A binder for this site on the LytTr DNA-binding domain-containing protein from Lachnospiraceae faces a mixed chemical problem. Nonpolar side chains lie among acidic, basic and neutral polar groups, so covering them means also accommodating their charged neighbors. All structures and outcomes here are computational predictions of binding, not measurements.

Target sequence: MKDMVEIEVVLDERYTDPLVTIRTRSNTQQVENIIYAIEDASHSDFPQIAAVKDEVVVFVPQRDIVRVHTEGRKVVIQTEEDVFTVKRTLAGLEDVLNPSRFLRISQSEIINLYKVRSFDFNLAGTIGVEFDCGIKSWASRSRVKQIKALLKHNSIKGV

Starting binder sequence: DEEDVKIIESFSENEAMIFLDLLLRNPENASKKVKKAAKKKAKKLYKKLKKSGGSSQRKRETLRQLKMAMRRLSRILKRQ

Here is the predicted structure of the unmutated complex.
């Protein structure tokens, strides 16, 4: 209730990009959270990934991707529901994936951190990764320090 | 906090981008010192990336994200 925001949309052909103006009495935490949400939403402009399923080209939104990994000689994108083949290398995919959401965890795999339910650091030689959908992956032991440091001040569920 | 600052300074570009995103979702969970170190890291990466060659979409979006992270951290630190 006190956190309600009135939104006005003014259409003007001079603007090729949206302009957002926040009118407020003071720069409260609520205002900062609104600014962050607006800035985060503009990151949704990361391109969809062209992939193939059953010889049909499909454009996969990055937010739907759980992980990208190698299967044999193929690179595949996995969502909660489907697996798609991609004609790019993992390195090539790293060049187009949102770097604030996707982390390379081994030579063969990139994960979407926002789809991870938990990390298991108690395994010998590896880090267990469990996704919200129940899929499991393993990260290189050499990444233990970095992953712990990334999560120290904020947790993704179940860490 | 001194250990945290050293770790932040050592982050790769990708690690730093993830750290900044997680930090800014709940900035109250980190000390002022950690926030200052994060801002300094973001500024260093921004300058380095801007001087590098190329104009890929990832480079453009990474520069934008770093700029936004620096702006957000500046506003938060000004309030404290």
């Amino acid at each position: 209730m006190k956190d309600m925001v009135e939104i006005e949309v003014v259409l003007d052909e001079r603007y090729t990009d949206p302009l957002v103006t926040i009118r407020t009495r003071s720069n409260t935490q609520q205002v900062e959270n609104i600014i962050y949400a607006i800035e985060d939403a503009s990151h949704s402009d990361f391109p969809q990934i062209a992939a193939v399923k059953d010889e049909v080209v499909v454009f996969v939104p990055q937010r739907d991707i759980v992980r990208v990994h190698t299967e044999g000689r193929k690179v595949v994108i996995q969502t909660e529901e489907d697996v798609f083949t991609v004609k790019r290398t993992l390195a090539g995919l790293e060049d187009v994936l949102n770097p604030s959401r996707f982390l390379r965890i081994s030579q063969s795999e990139i994960i979407n951190l926002y789809k991870v339910r938990s990390f298991d650091f108690n395994l010998a030689g590896t880090i267990g990764v469990e996704f919200d959908c129940g899929i499991k992956s393993w990260a290189s032991r050499s990444r233990v320090k970095q992953i712990k440091a990334l999560l120290k001040h904020n947790s993704i569920k179940g860490v | 906090d001194e250990e945290d600052v050293k770790i932040i300074e050592s982050f790769s570009e990708n690690e730093a981008m993830i750290f900044l995103d997680l930090l800014l979702r709940n900035p109250e969970n980190a000390s002022k010192k950690v926030k200052k170190a994060a801002k300094k890291k973001a500024k260093k990466l921004y300058k380095k990336l801007k001087k590098s060659g190329g104009s890929s979409q990832r480079k453009r979006e990474t520069l934008r994200q770093l700029k936004m992270a620096m702006r957000r951290l500046s506003r938060i630190l000004k309030r404290q």

The binder is an 80-residue minibinder that meets the target mainly through helices 2 and 4. Each step mutates the working design, the best so far, and is compared with it.

## Step 1: E15Q+M68R

When E15Q+M68R is modeled, the complex is stabilized. Position 15 in helix 2 loses its charge and shifts from target Q146 to L150. In helix 4, R68 lies against target E39 as M68 did, now with a complementary charge. Either mutation could be responsible, and both enter the working design.

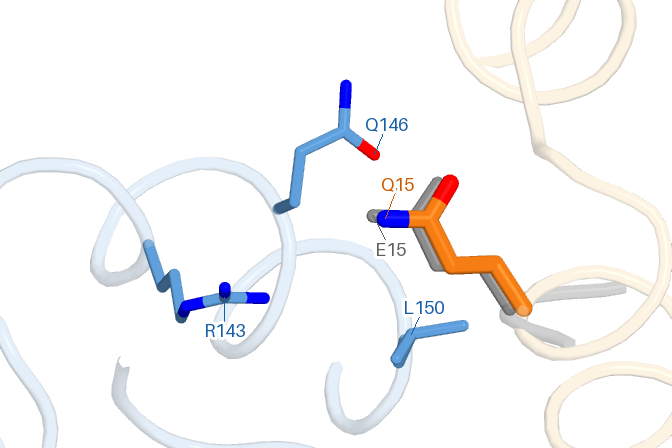
E15Q beside target R143, Q146 and L150, with the old side chain gray, the new one orange and target residues blue. Throughout, dashed lines are the polar contacts of just the one model drawn; the description keeps to bonds found in a majority of the models.

## Step 2: I18T+L24F

I18T+L24F is predicted to reduce affinity sharply, leaving no reliable pose. In helix 2, I18 rests against target S100, L103 and L113, and L24 against target Y36. A hydroxyl may suit the leucine patch poorly, or phenylalanine may be too bulky. Neither is kept.

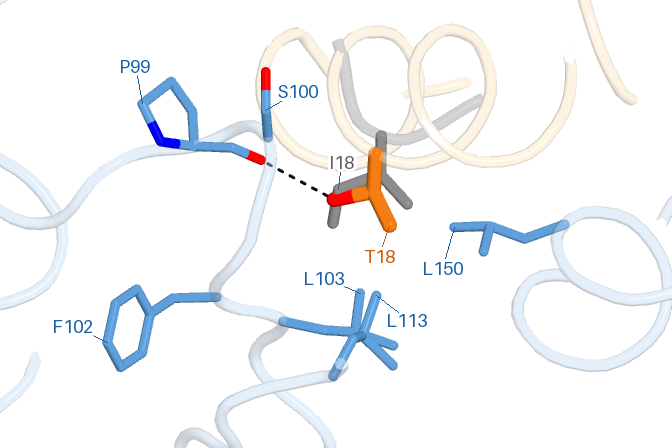
I18T with target S100, L103, L113 and L150.

## Step 3: N14Y+R72E

The modeled interface after N14Y+R72E is far less stable, and the binder cannot be placed with confidence. N14 in helix 2 hydrogen-bonds to the target backbone at P99 and F102, which tyrosine is unlikely to reproduce. R72E in helix 4 puts an acid where arginine formed a salt bridge with target E32. Both are discarded.

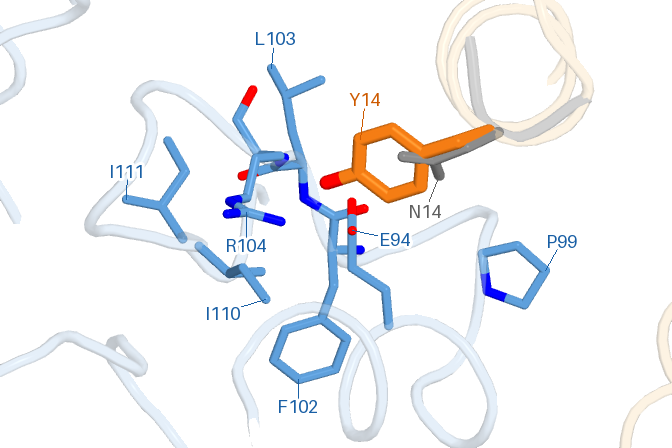
N14Y, laid onto the earlier pose, near target P99, F102 and R104.

## Step 4: R25Q+R79Q

Modeling R25Q+R79Q destabilizes the complex. R25 in helix 2 pairs with target D40 and engages Y36 and Y114, whereas glutamine only grazes target N33 and I156. In helix 4, position 79 loses its hold on target Q29 and E32. These losses plausibly explain the result, and both arginines stay.

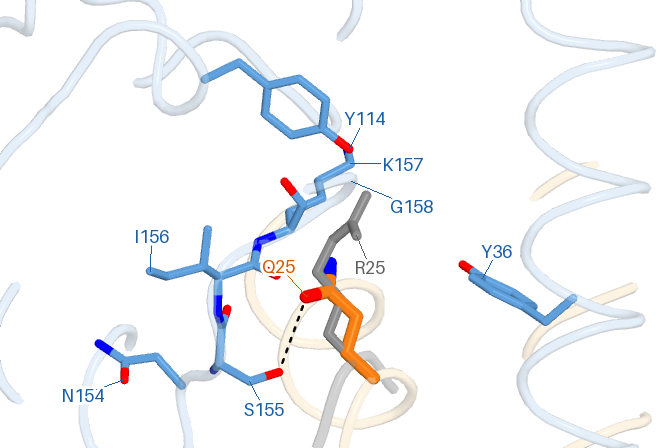
R25Q among target Y36, Y114 and I156.

## Step 5: I18V

I18V is predicted to be affinity-neutral. Valine, one carbon smaller, keeps the contacts with target S100, L103 and L113 and adds L150. The patch appears to tolerate either branched hydrocarbon, and the working design is unchanged.

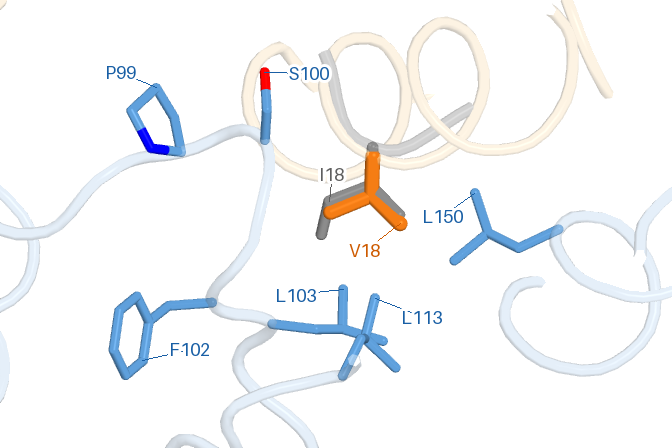
I18V with target S100, L103, L113 and L150.

## Step 6: D21W+N29H

The predicted interface after D21W+N29H is less stable. Tryptophan in helix 2 spreads across target Y36, S100, R101, L113 and Y114 but gives up the aspartate's hydrogen bond to Y114. Loop position 29 remains marginal, near target H153. The added surface may not repay the lost polar bond, and the pair is dropped.

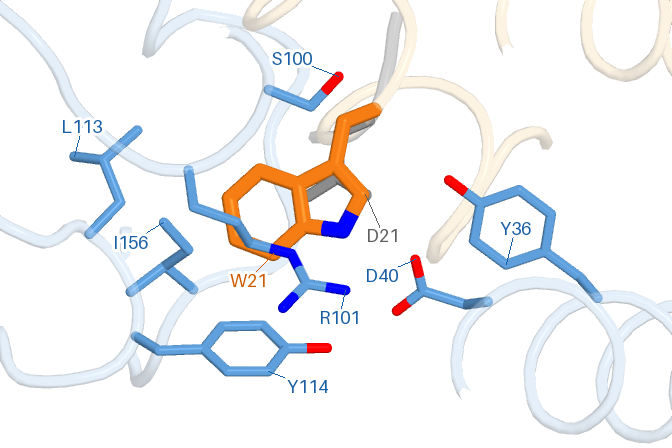
D21W with target Y36, S100, R101, L113 and Y114.

## Step 7: F19V+R64L

When F19V+R64L is modeled, the complex is strongly destabilized and has no dependable pose. F19 in helix 2 covers target L150 and H153, which valine may be too short to reach. Leucine in helix 4 cannot replace the salt bridge from R64 to target D45. Neither is retained.

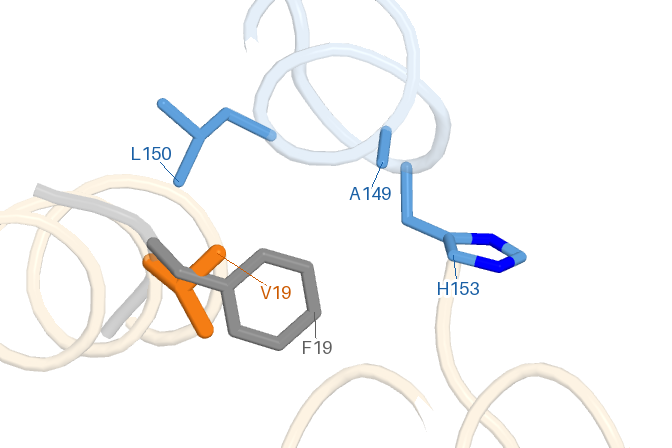
F19V near target A149, L150 and H153.

## Step 8: R60K

For R60K, the computed affinity is about the same. Neither side chain at this helix 4 position touches the target consistently, and the charge is conserved, so little effect is unsurprising. R60 stays.

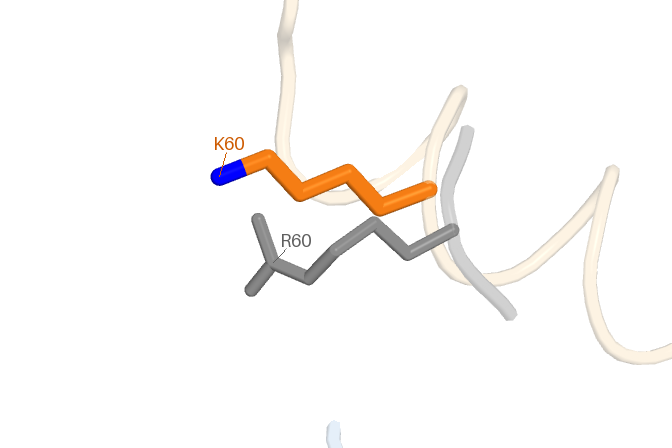
R60K, with no target residue close enough to be drawn.

## Step 9: I18R

The interface after I18R is predicted to be far less stable, with no credible pose. This lone mutation directs a long, charged side chain at target L103 and L113, where it probably finds neither room nor a charge partner. It is rejected.

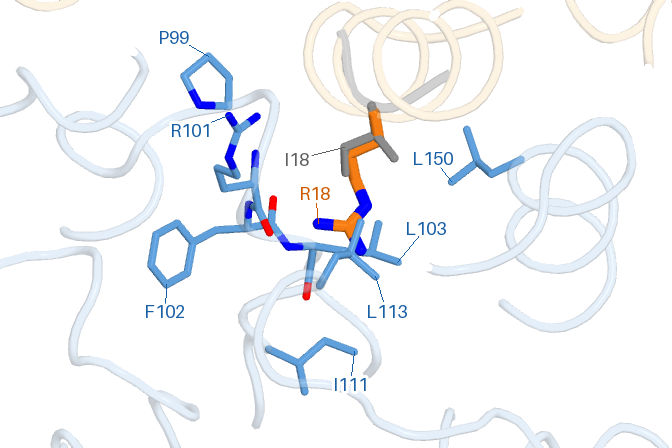
I18R, laid onto the earlier pose, near target L103, L113 and L150.

## Step 10: L22K+Q57S

Modeling L22K+Q57S yields a less stable complex. In helix 2, position 22 trades target N154 and I156 for V159. In helix 4, the shorter serine loses the glutamine's hydrogen bond to the target D45 backbone and its contact with P47. Binder F19 and V34 also lose contacts, suggesting wider loosening. Both mutations are dropped.

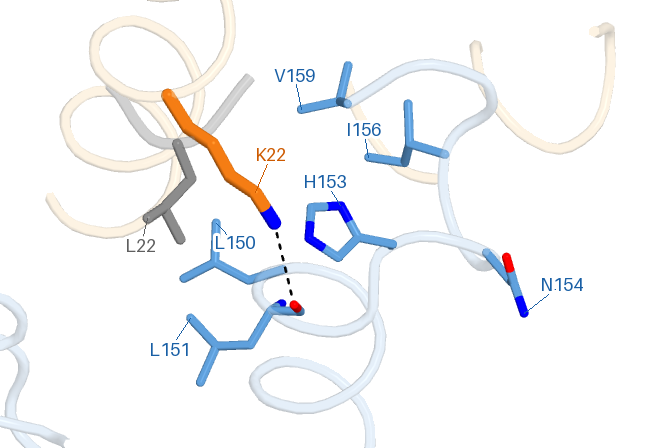
L22K with target N154, I156 and V159.

## Step 11: D21K

D21K is predicted to lower affinity. Lysine retains a hydrogen bond to target Y114 and gains a salt bridge with D40, but brings positive charge near R101, while binder R25 loses its packing against Y114. Crowding of like charges may outweigh the new ion pair. D21 stays.

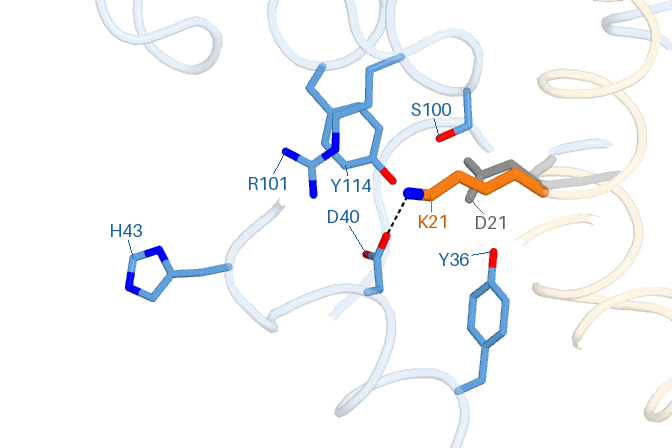
D21K among target D40, S100, R101 and Y114.

## Step 12: L24M+R58Y

The modeled interface after L24M+R58Y is about as stable as before. Methionine preserves the contact with target Y36. Tyrosine in helix 4 loses the hydrogen bond to the target E94 backbone but keeps D95 and P99 and adds V96, possibly an even exchange. Neither is adopted.

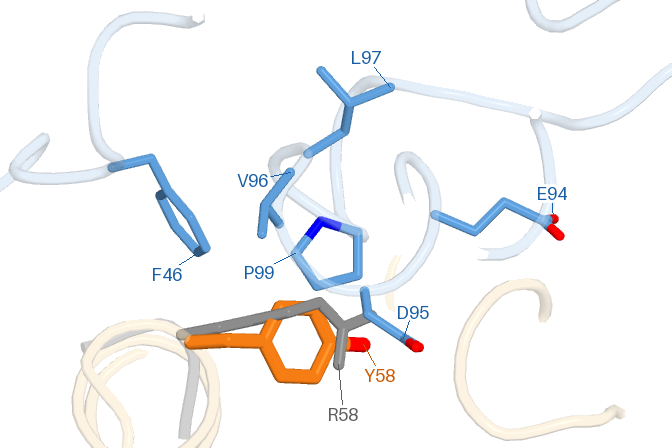
R58Y with target E94, D95, V96 and P99.

## Step 13: N29K+E61F

When N29K+E61F is modeled, the complex gains stability. E61 in helix 4 places an acid near target D45. Phenylalanine removes that like-charge pairing and contacts target P99 as well as F46. K29 only brushes the target, so F61 is the likelier contributor, although this step does not separate them. Both are carried forward, despite the loss of binder D21's hydrogen bond to target Y114.

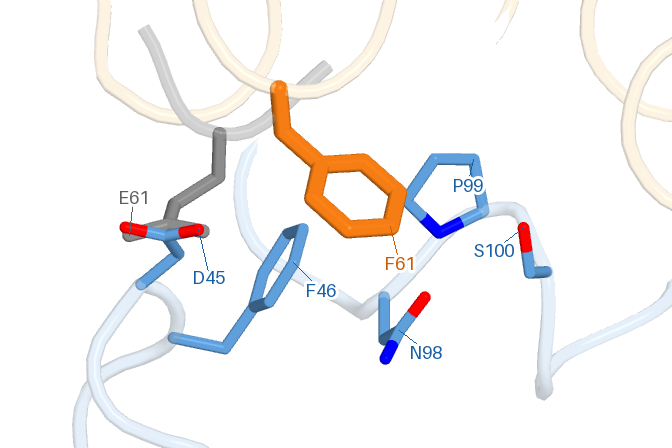
E61F with target D45, F46 and P99.

## Step 14: F11L+R58E

The prediction for F11L+R58E is a large loss of affinity, with no trustworthy pose. Loop residue F11 covers target Q146, A149 and L150, and leucine offers less surface. R58E puts an acid beside target E94 and D95, where repulsion is plausible. Neither is kept.

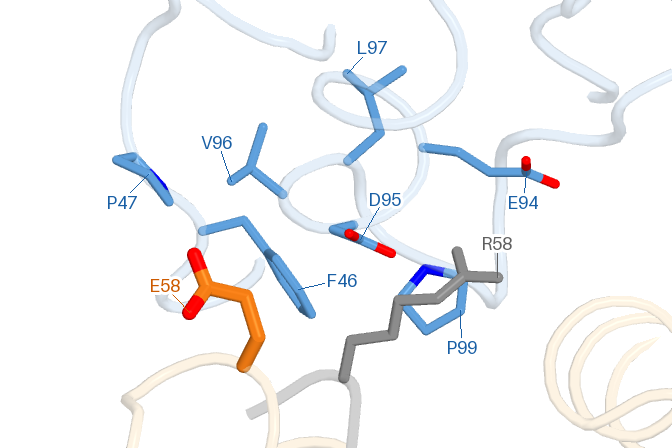
R58E near target E94, D95 and P99.

## Step 15: M17K+R25K

The computed interface after M17K+R25K is much less stable. M17 in helix 2 lies against target P99, which lysine scarcely reaches, while K25 preserves the hydrogen bond to target Y114. Lost nonpolar packing may contribute, but the contacts do not fully explain so large an effect. Both are discarded.

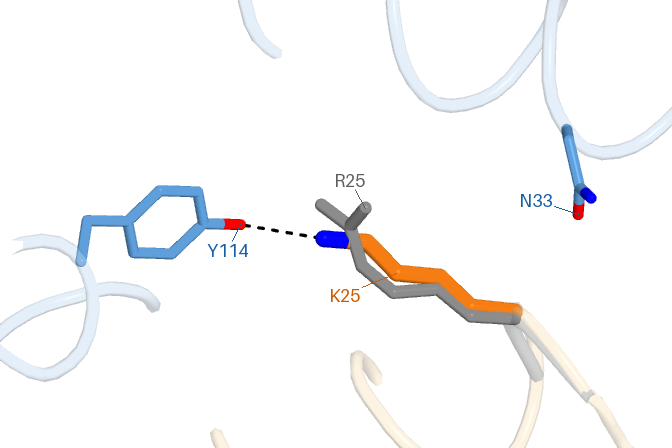
R25K near target N33 and Y114, with the old binder laid onto the new pose.

## Step 16: D4I+L22F

Modeling D4I+L22F greatly destabilizes the complex and leaves its pose undetermined. Isoleucine in helix 1 cannot form D4's salt bridge with target K152. L22 fits among target L150, L151, N154 and I156, where a rigid ring may be too large. The pair is rejected.

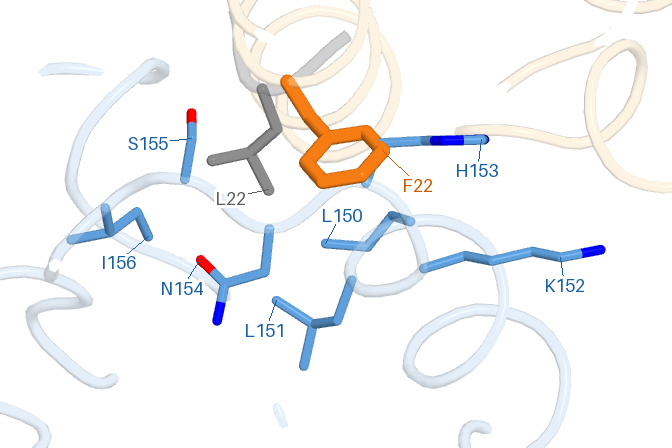
L22F, laid onto the earlier pose, near target L150, L151, N154 and I156.

## Step 17: I18V

I18V, now made alongside K29 and F61, is predicted to enhance affinity. Valine touches the same target residues as isoleucine (S100, L103, L113 and L150), while binder D21 regains its contact with target S100 and hydrogen bond to Y114. The smaller side chain may let helix 2 settle better, and the contrast with step 5 suggests that the benefit depends on context. V18 joins the working design.

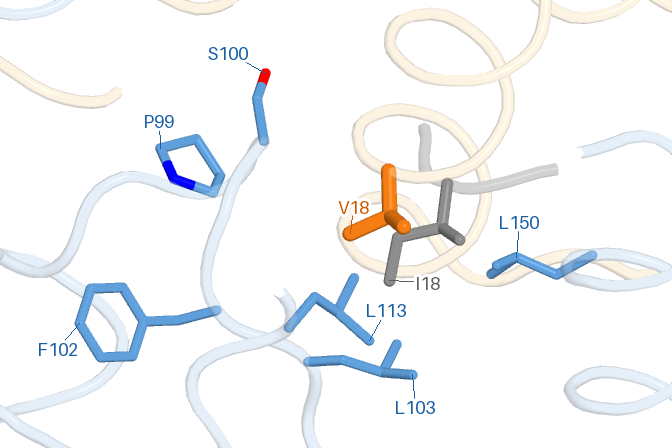
I18V with target S100, L103, L113 and L150.

## Step 18: F61Q

The predicted interface after F61Q is less stable. The ring spans target H43, F46 and P99, whereas glutamine reaches only F46. Because glutamine is also uncharged, this single mutation suggests that the ring does more than relieve repulsion from target D45. F61 stays.

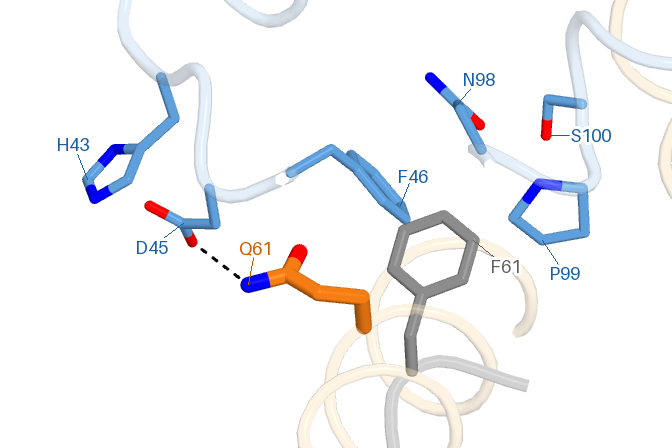
F61Q with target H43, F46 and P99.

## Step 19: Q15A+F61M

When Q15A+F61M is modeled, the complex is strongly destabilized. Alanine still touches target Q146, but binder I7 and S10 lose their contacts with it. Methionine, though nonpolar, keeps only target F46. This fits a preference for a ring at position 61, although Q15A may share the cost. Neither is kept.

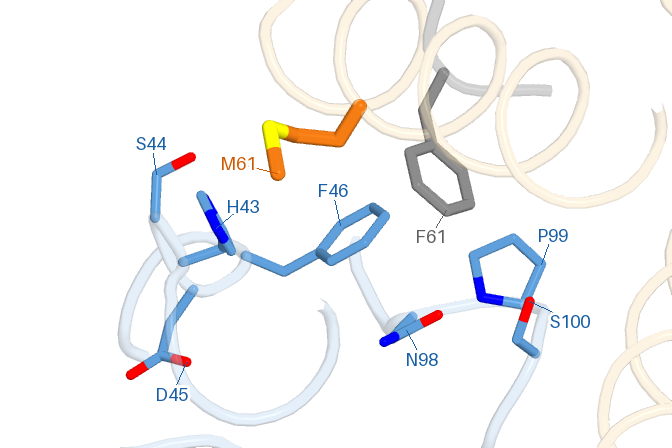
F61M with target H43, F46 and P99.

## The resulting design

The best design comes from step 17 and carries E15Q+I18V+N29K+E61F+M68R. Its interface is confidently modeled, and it is predicted to bind far better than the starting design.

Final binder sequence: DEEDVKIIESFSENQAMVFLDLLLRNPEKASKKVKKAAKKKAKKLYKKLKKSGGSSQRKRFTLRQLKRAMRRLSRILKRQ

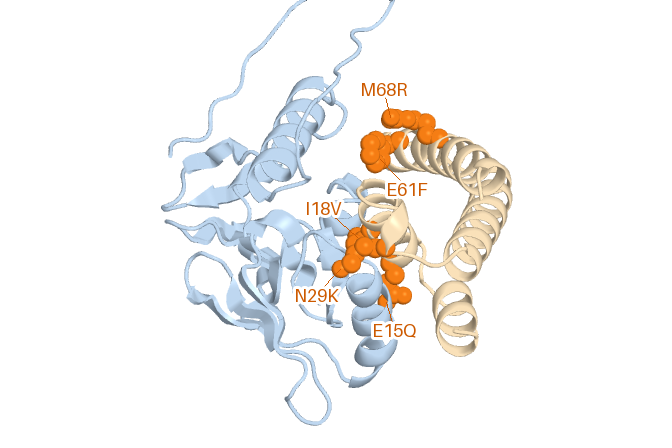
The final complex, with the target pale blue, the binder pale orange and side chains that differ from the start as orange spheres.

## What the target favors

Single mutations give the clearest guidance. The predictions favor a compact, branched hydrocarbon at binder position 18, against target L103, L113 and L150, and phenylalanine at 61, across target H43, F46 and P99. At 21, beside target Y114 and R101, they prefer aspartate to lysine.

Paired mutations support the rest less directly. The predictions favor keeping binder F11, F19 and L22 around target L150, and M17 against target P99. They also favor the polar anchors: binder N14 bonding to the target backbone, R25 to target Y114, Q57 and R64 to target D45, and D4 to target K152. Position 58 appears to accept arginine or tyrosine.

The predictions disfavor arginine at 18 and, less certainly, threonine there, lysine at 17 or 22, more bulk at 14, 21 or 22, and acids facing target E32, D45 or D95. An added salt bridge or broader contact does not by itself improve predicted binding.